Engineer: The target is an Arthrobacter PRC-barrel domain-containing protein: MTQRQDIHELQDATAWDSKDHKLGLVGQVHRDKDTGRLAWITVSLGLLETREHFIPLAGARVEGTNVHVAYDHDTIKDSPHIDIEPEMGLSPDDEAKLSRYYGL

The starting nanobody, numbered sequentially along its chain, is: QVQLVESGGGLVQAGGSLRLSCAASGSTSGIRSMGWYRQAPGKQRELVAAINRRGDIEYGDFVKGRFTISRGNAKNTVYLQMNSLSVEDTAVYYCAARVRGPNPKSKMYWGQGTQVTVSS

The two are predicted to dock like this:
């Protein structure tokens, strides 16, 4: 995947899983604290669910207002629950937990 | 702050129809999705229908094509057309809105609910 990604292009984009099933709209976009590159998005798996699931942008493909992630729906659904306070961002411990889960 | 006001509930015979309305007011620019949950006595609240800003729609499994969610022209109103109602549809129906909160969390706002009673 070689397309450059801008945070504004990804906010409110439609996310699709690795089998091209619709996941939902991107909620938040998070950078890797070490590299500064866009590394994670969040998606609610239901239109009226407040819980957001973190999904790696590693291996993702962006086409217009669509982002196709490299993981299937069930993998994302079972991902670790990350409770982020509004102003805190993704902690290093939580990022490590997510990276272990996704095999990164 | 978002306020949600439901209307259209009431008593209806089995096989009949009702149309519920929900109007949002207040700080509505952040609303990402709106929809309906229902709760019968002694049961857990369950999703009925949801619609987002782009027109994507989600229905609860029990709906089976009987209900239709739509947005009003003003975009801050959603409707639930409920057809082929049965006694099992008797519940309080709650309008809900998911609003973009402080990063990264969404917030949920709820209406007070409107009673739908289906008589046999």
């Amino acid at each position: 995947m070689t397309q450059r990604q801008d945070i504004h292009e990804l906010q409110d984009a439609t996310a699709w899983d690795s089998k091209d099933h619709k996941l939902g709209l991107v909620g938040q976009v998070h950078r890797d604290k070490d590299t500064g590159r866009l590394a994670w998005i969040t998606v609610s798996l239901g239109l009226l669910e407040t819980r957001e699931h973190f999904i790696p942008l590693a291996g993702a493909r962006v086409e217009g207002t669509n982002v196709h992630v490299a993981y299937d729906h069930d993998t994302i659904k079972d991902s670790p629950h990350i409770d982020i306070e509004p102003e805190m961002g993704l902690s290093p411990d939580d990022e490590a937990k997510l990276s272990r889960y996704y095999g990164l | 702050q978002v306020q949600l006001v439901e209307s259209g509930g009431g008593l209806v015979q089995a096989g009949g129809s009702l149309r519920l309305s929900c109007a949002a007011s207040g700080s509505t620019s952040g609303i990402r999705s709106m929809g309906w949950y229902r709760q019968a006595p002694g049961k857990q609240r369950e999703l009925v229908a949801a619609i987002n800003r782009r027109g994507d729609i989600e229905y609860g499994d029990f709906v089976k094509g009987r209900f239709t969610i739509s947005r009003g022209n003003a975009k801050n109103t959603v409707y639930l057309q409920m057809n082929s109602l049965s006694v099992e549809d008797t519940a309080v129906y709650y309008c809900a809105a998911r609003v973009r909160g402080p990063n990264p969390k969404s917030k949920m706002y709820w209406g007070q609910g409107t009673q739908v009673t289906v008589s046999s």

Analyst: All structures and binding effects here are computed rather than measured.

Engineer: Binder Lys105 has no steady contact, and Met108 rests against target Leu48 and Thr50. Should we expect K105I+M108Y to improve binding?

Analyst: No, expect a decline. No reliable pose emerges. Tyrosine may be too bulky there, but the two effects cannot be separated.

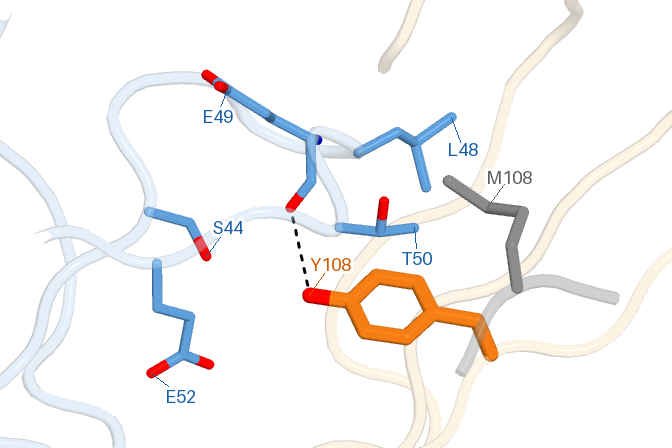
M108Y beside target Leu48 and Thr50, with the old side chain gray, the new one orange and target residues blue. Dashes in these pictures mark polar contacts in a single prediction; the text goes by what most predictions agree on, which may be fewer bonds.

Engineer: Binder Ile51 and Ile57 only graze target Leu47. Is I51L+I57L favourable?

Analyst: It is predicted to be neutral. Both leucines remain peripheral, which probably explains why reshaping these side chains matters little.

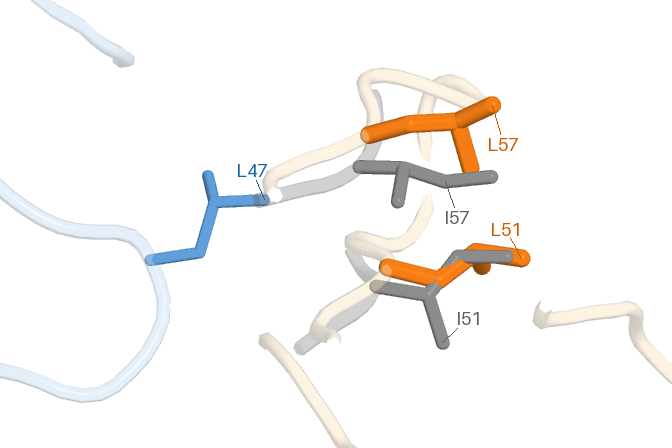
I51L+I57L near target Leu47.

Engineer: Binder Arg54 hydrogen-bonds to target Thr14 and the Asp12 backbone and lies against Leu25, while binder Asp56 forms a salt bridge with target Lys22. Is R54K+D56I worth synthesizing for tighter binding?

Analyst: No, it is predicted to bind worse, and its placement is uncertain. Isoleucine cannot keep the salt bridge, and lysine offers fewer hydrogen bonds than arginine; either could contribute.

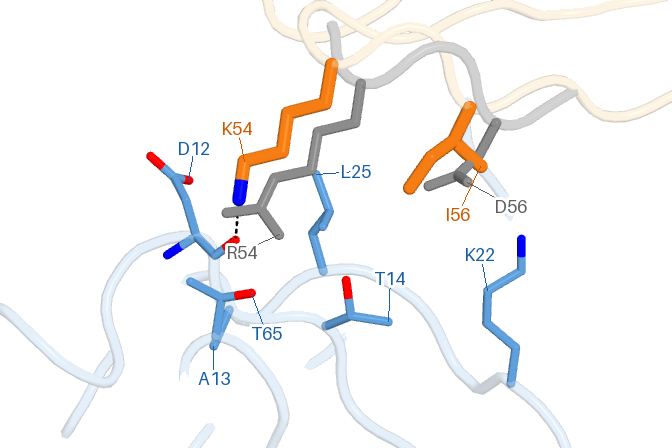
R54K+D56I with target Asp12, Thr14, Lys22 and Leu25.

Engineer: Binder Asn103 touches target Gln28, and Ser106 meets target Thr50 and hydrogen-bonds to Glu52. Does N103V+S106T make the binder less sticky?

Analyst: No, it is modelled as about equally sticky. Val103 takes over target Pro86 from binder Pro102, while Thr106 only brushes target Thr50 and Glu52. Gains and losses may cancel.

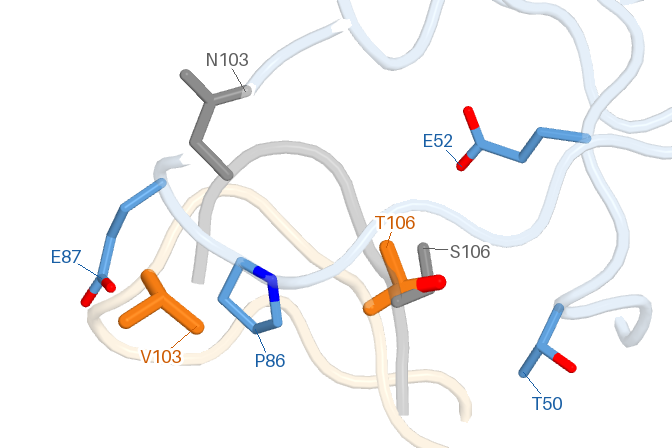
N103V+S106T near target Thr50, Glu52 and Pro86, with the old binder laid onto the new pose.

Engineer: Binder Arg98 pairs with target Glu52, touches Leu48 and hydrogen-bonds to the Leu47 backbone. Binder Arg100 pairs with target Asp12. Is R98Q+R100Q a downgrade?

Analyst: No, the prediction is a lateral move. Gln98 hydrogen-bonds to the backbone of target Glu49, a residue binder Met108 now touches, and Gln100 has no steady partner. Both salt bridges seem dispensable here.

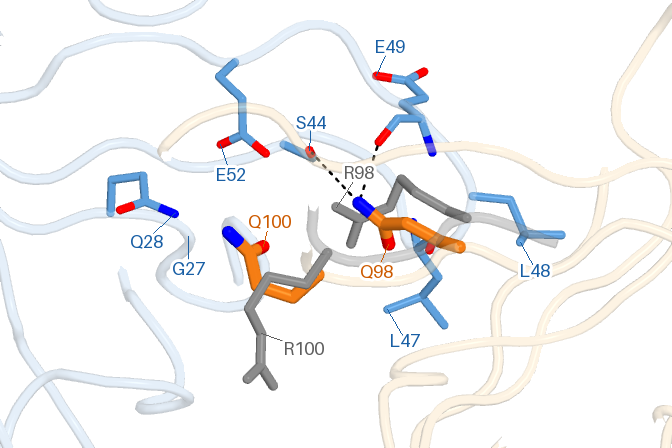
R98Q+R100Q with target Leu47, Glu49 and Glu52.

Engineer: I51Y+R98Y replaces that same Arg98, along with Ile51 at the fringe of target Leu47. Does it favour binding or disfavour it?

Analyst: Neither, by prediction. Tyr51 stays marginal, while Tyr98 lies against target Glu49 and Thr50 and hydrogen-bonds to Glu52. Elsewhere the binder gains contacts with target Gly27 and Glu49 but loses one with Ile84, plausibly an even trade.

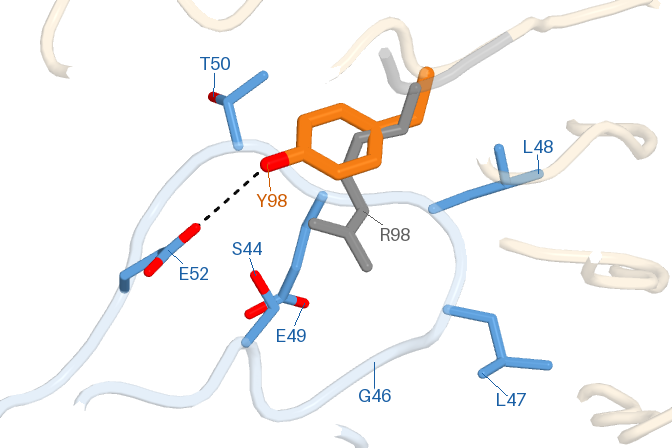
R98Y beside target Glu49, Thr50 and Glu52.

Engineer: The baseline is still the starting design, with Ser106 at target Thr50 and Glu52, and Met108 at target Leu48 and Thr50. Should S106L+M108L improve it?

Analyst: Yes, a large improvement is expected, and this becomes the baseline. Leu106 sits against target Thr50 and Glu52, and Leu108 against target Leu48. Binder Arg98 trades its salt bridge for contact with target Leu47 and hydrogen bonds to the Gly46 and Glu49 backbones, while binder Pro102 leaves target Pro86. The leucines may seat this target loop more snugly, though neither earns the credit alone.

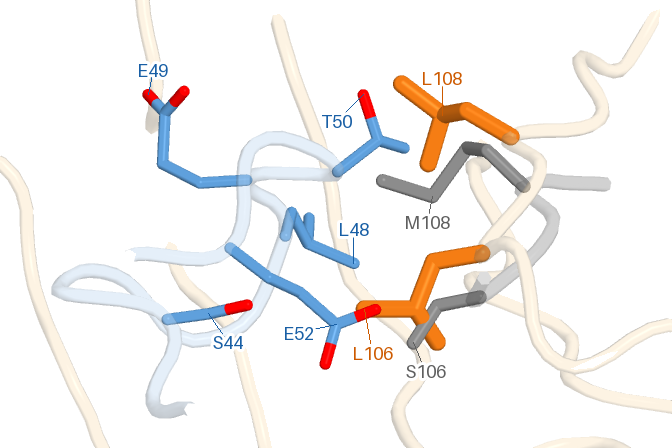
S106L+M108L with target Leu48, Thr50 and Glu52.

Engineer: Binder Gly35 skims target Leu48, and Leu106 covers target Thr50 and Glu52. Is G35D+L106K favourable?

Analyst: No, it is predicted to be strongly unfavourable, with no dependable pose. Aspartate may bury a charge near the target's leucine, and lysine may not reproduce Leu106's fit.

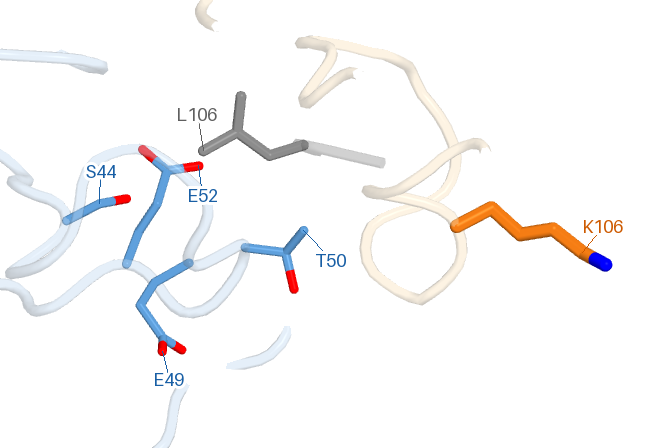
L106K near target Thr50 and Glu52, with the variant laid onto the earlier design's pose.

Engineer: Binder Arg100 now touches target Gly27 and pairs with Glu52, which binder Leu106 also contacts. Is R100N+L106R worth making?

Analyst: No, expect weaker binding. Neither new residue holds a steady contact, and binder Arg98 loses its hold on target Gly46 and Leu47. A positive charge at 106 apparently cannot replace hydrophobic packing, despite the nearby glutamate.

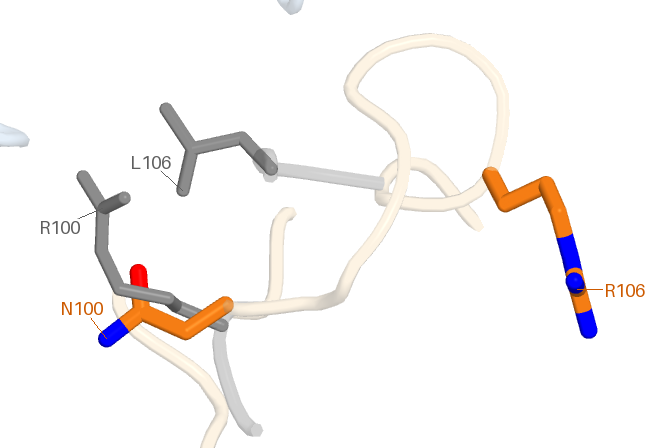
R100N+L106R, with the old binder laid onto the new pose and no target residue close enough to draw.

Engineer: Binder Arg98 hydrogen-bonds to target Ser44 and the Gly46, Leu47 and Glu49 backbones, and leans on Leu47 and Leu48. Binder Lys105 now pairs with target Asp83. Does R98A+K105I loosen the grip?

Analyst: No, predicted binding is about the same. Ala98 keeps target Leu48, Ile105 finds target Ile84, and binder Arg32 gains a hydrogen bond to the target's Val26 backbone. Arg98's network may barely repay the cost of shedding water.

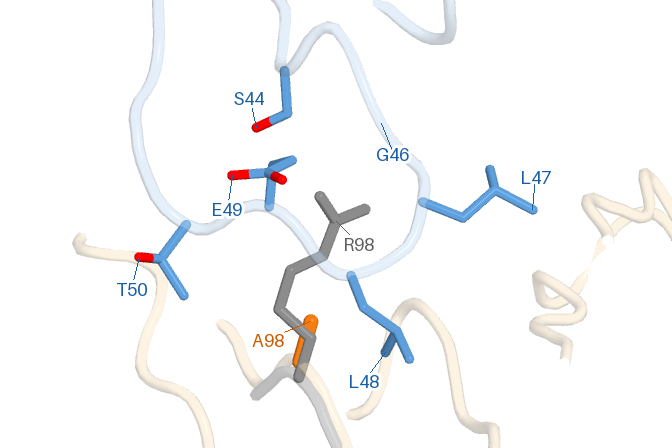
R98A with target Ser44, Gly46, Leu47, Leu48 and Glu49.

Engineer: Binder Arg54 contacts target Leu25 and hydrogen-bonds to the Asp12 backbone, while Leu106 rests on target Thr50 and Glu52. Is R54Y+L106F a downgrade?

Analyst: Yes, a predicted downgrade. Tyr54 keeps only target Leu25, and Phe106 makes just glancing contact. Binder Arg100 gains bonds to target Asp12, Val26 and Gly27, but binder Arg98 loses target Gly46 and Leu47. The ring at 106 may fit poorly, or the lost bond at 54 may matter.

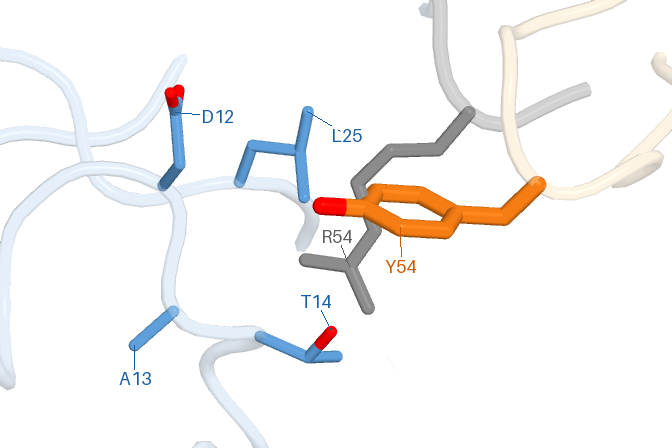
R54Y beside target Asp12, Thr14 and Leu25.

Engineer: R54K+L108I changes that same arginine and the leucine touching target Leu48. Does it help binding or hinder it?

Analyst: Neither, the predictions suggest. Lys54 preserves both contacts, and Ile108 shifts to target Thr50. This tolerance of lysine points toward D56I as the trouble in R54K+D56I, although the baseline differs.

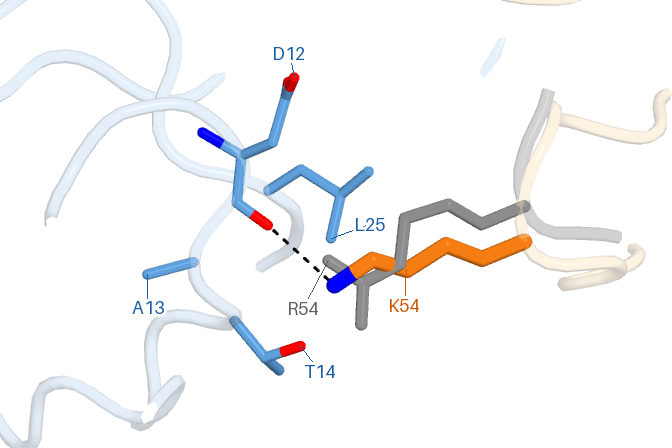
R54K beside target Asp12, Thr14 and Leu25.

Engineer: Binder Met34 and Ala96 hardly reach target Leu48. Should we expect a gain from M34K+A96K?

Analyst: No, expect a steep decline. With no trustworthy pose, contacts cannot explain it. Position 34 usually faces a nanobody's core, so lysine may disturb the fold, and charge near the target's leucine could also be costly.

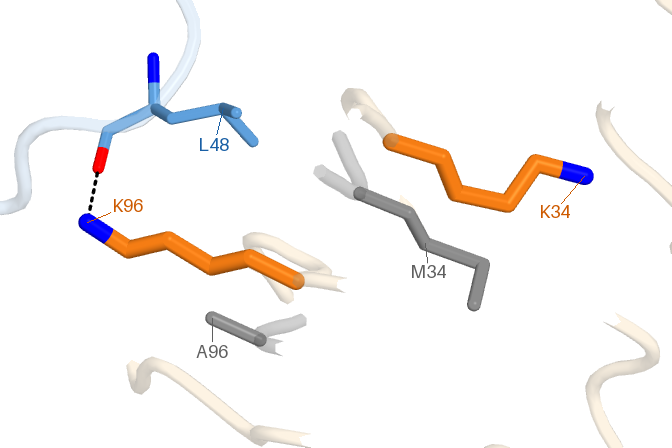
M34K+A96K near target Leu48.

Engineer: Binder Ala50 nestles against target Leu47 and Leu48, while Ile51 grazes the former. Is A50P+I51N a favourable change?

Analyst: No, it is computed to be very unfavourable, and the binder cannot be placed reliably. Proline may distort the strand beneath those leucines, while asparagine may weaken its hydrophobic support.

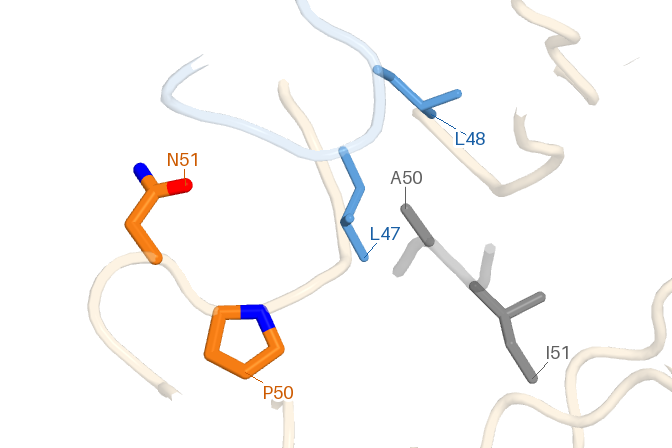
A50P+I51N near target Leu47 and Leu48, with the variant laid onto the earlier design's pose.

Engineer: Binder Asp56 pairs with target Lys22, and Leu106 meets target Thr50 and Glu52. Is D56L+L106S worth synthesizing?

Analyst: No, it is predicted to bind far worse. Leu56 touches target Leu47 in place of the salt bridge, and Ser106 scarcely reaches target Thr50. Binder Arg54 and Arg98 also lose contacts. Both the missing charge pair and the smaller side chain at 106 plausibly contribute.

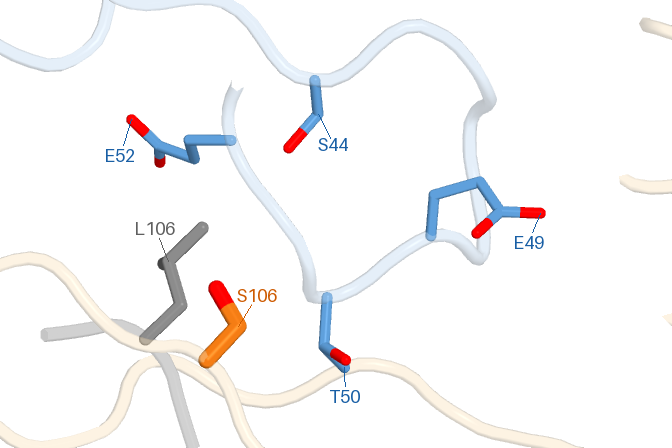
L106S with target Thr50 and Glu52.

Engineer: Binder Arg98 still bonds along the target stretch from Ser44 to Glu49, and Pro104 touches target Pro86. Does R98L+P104G make the binder less sticky?

Analyst: No, it is predicted to be stickier and becomes the baseline. Leu98 lies against target Leu48, Glu49 and Thr50. The Gly104 backbone hydrogen-bonds to target Gln28, and binder Lys105 adds a salt bridge with target Glu85. Leucine may fill the space without burying a charge, and glycine may let the loop settle, but their contributions are not separated.

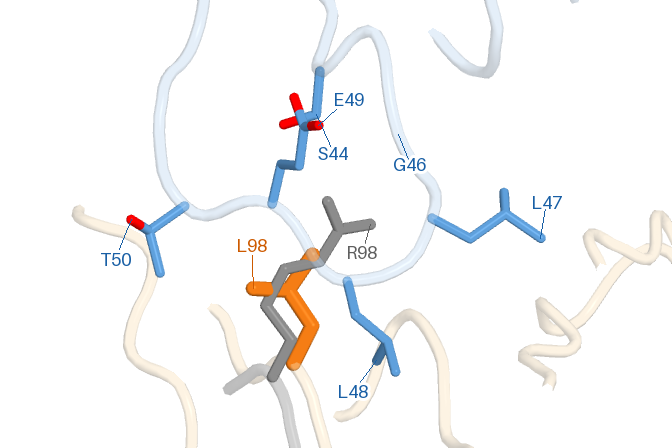
R98L with target Leu48, Glu49 and Thr50.

Engineer: Which design is best overall?

Analyst: The one carrying R98L+P104G+S106L+M108L. It is predicted to bind far better than the start, with moderate confidence in its interface: QVQLVESGGGLVQAGGSLRLSCAASGSTSGIRSMGWYRQAPGKQRELVAAINRRGDIEYGDFVKGRFTISRGNAKNTVYLQMNSLSVEDTAVYYCAALVRGPNGKLKLYWGQGTQVTVSS

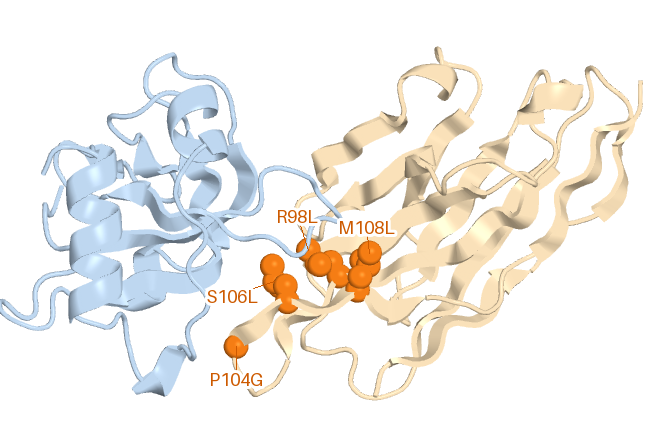
The final complex, with the target pale blue, the binder pale orange and side chains that differ from the start as orange spheres.

Engineer: What does this target want from a binder?

Analyst: The predictions favour aliphatic packing around the target loop from Leu47 to Glu52. Binder Ser33, Tyr37, Ala50, Asn52 and Glu58 surround its two leucines, and binder leucines at 98, 106 and 108 extend that surface. Position 98 tolerates varied side chains and 108 accepts isoleucine, whereas every design replacing Leu106 fares worse.

Around this patch, the favoured design matches charges: binder Arg32 and Arg53 with target Asp12, Asp56 with target Lys22, Arg100 with target Glu52, and Lys105 with target Asp83 and Glu85. Arginine or lysine suits binder position 54, and glycine at 104 offers its backbone to target Gln28.

The predictions discourage a hydrophobic replacement for binder Asp56, new charges at 34, 35 or 96, and proline at 50 with asparagine at 51. Because the substitutions all come in pairs, these single-position preferences remain inferences.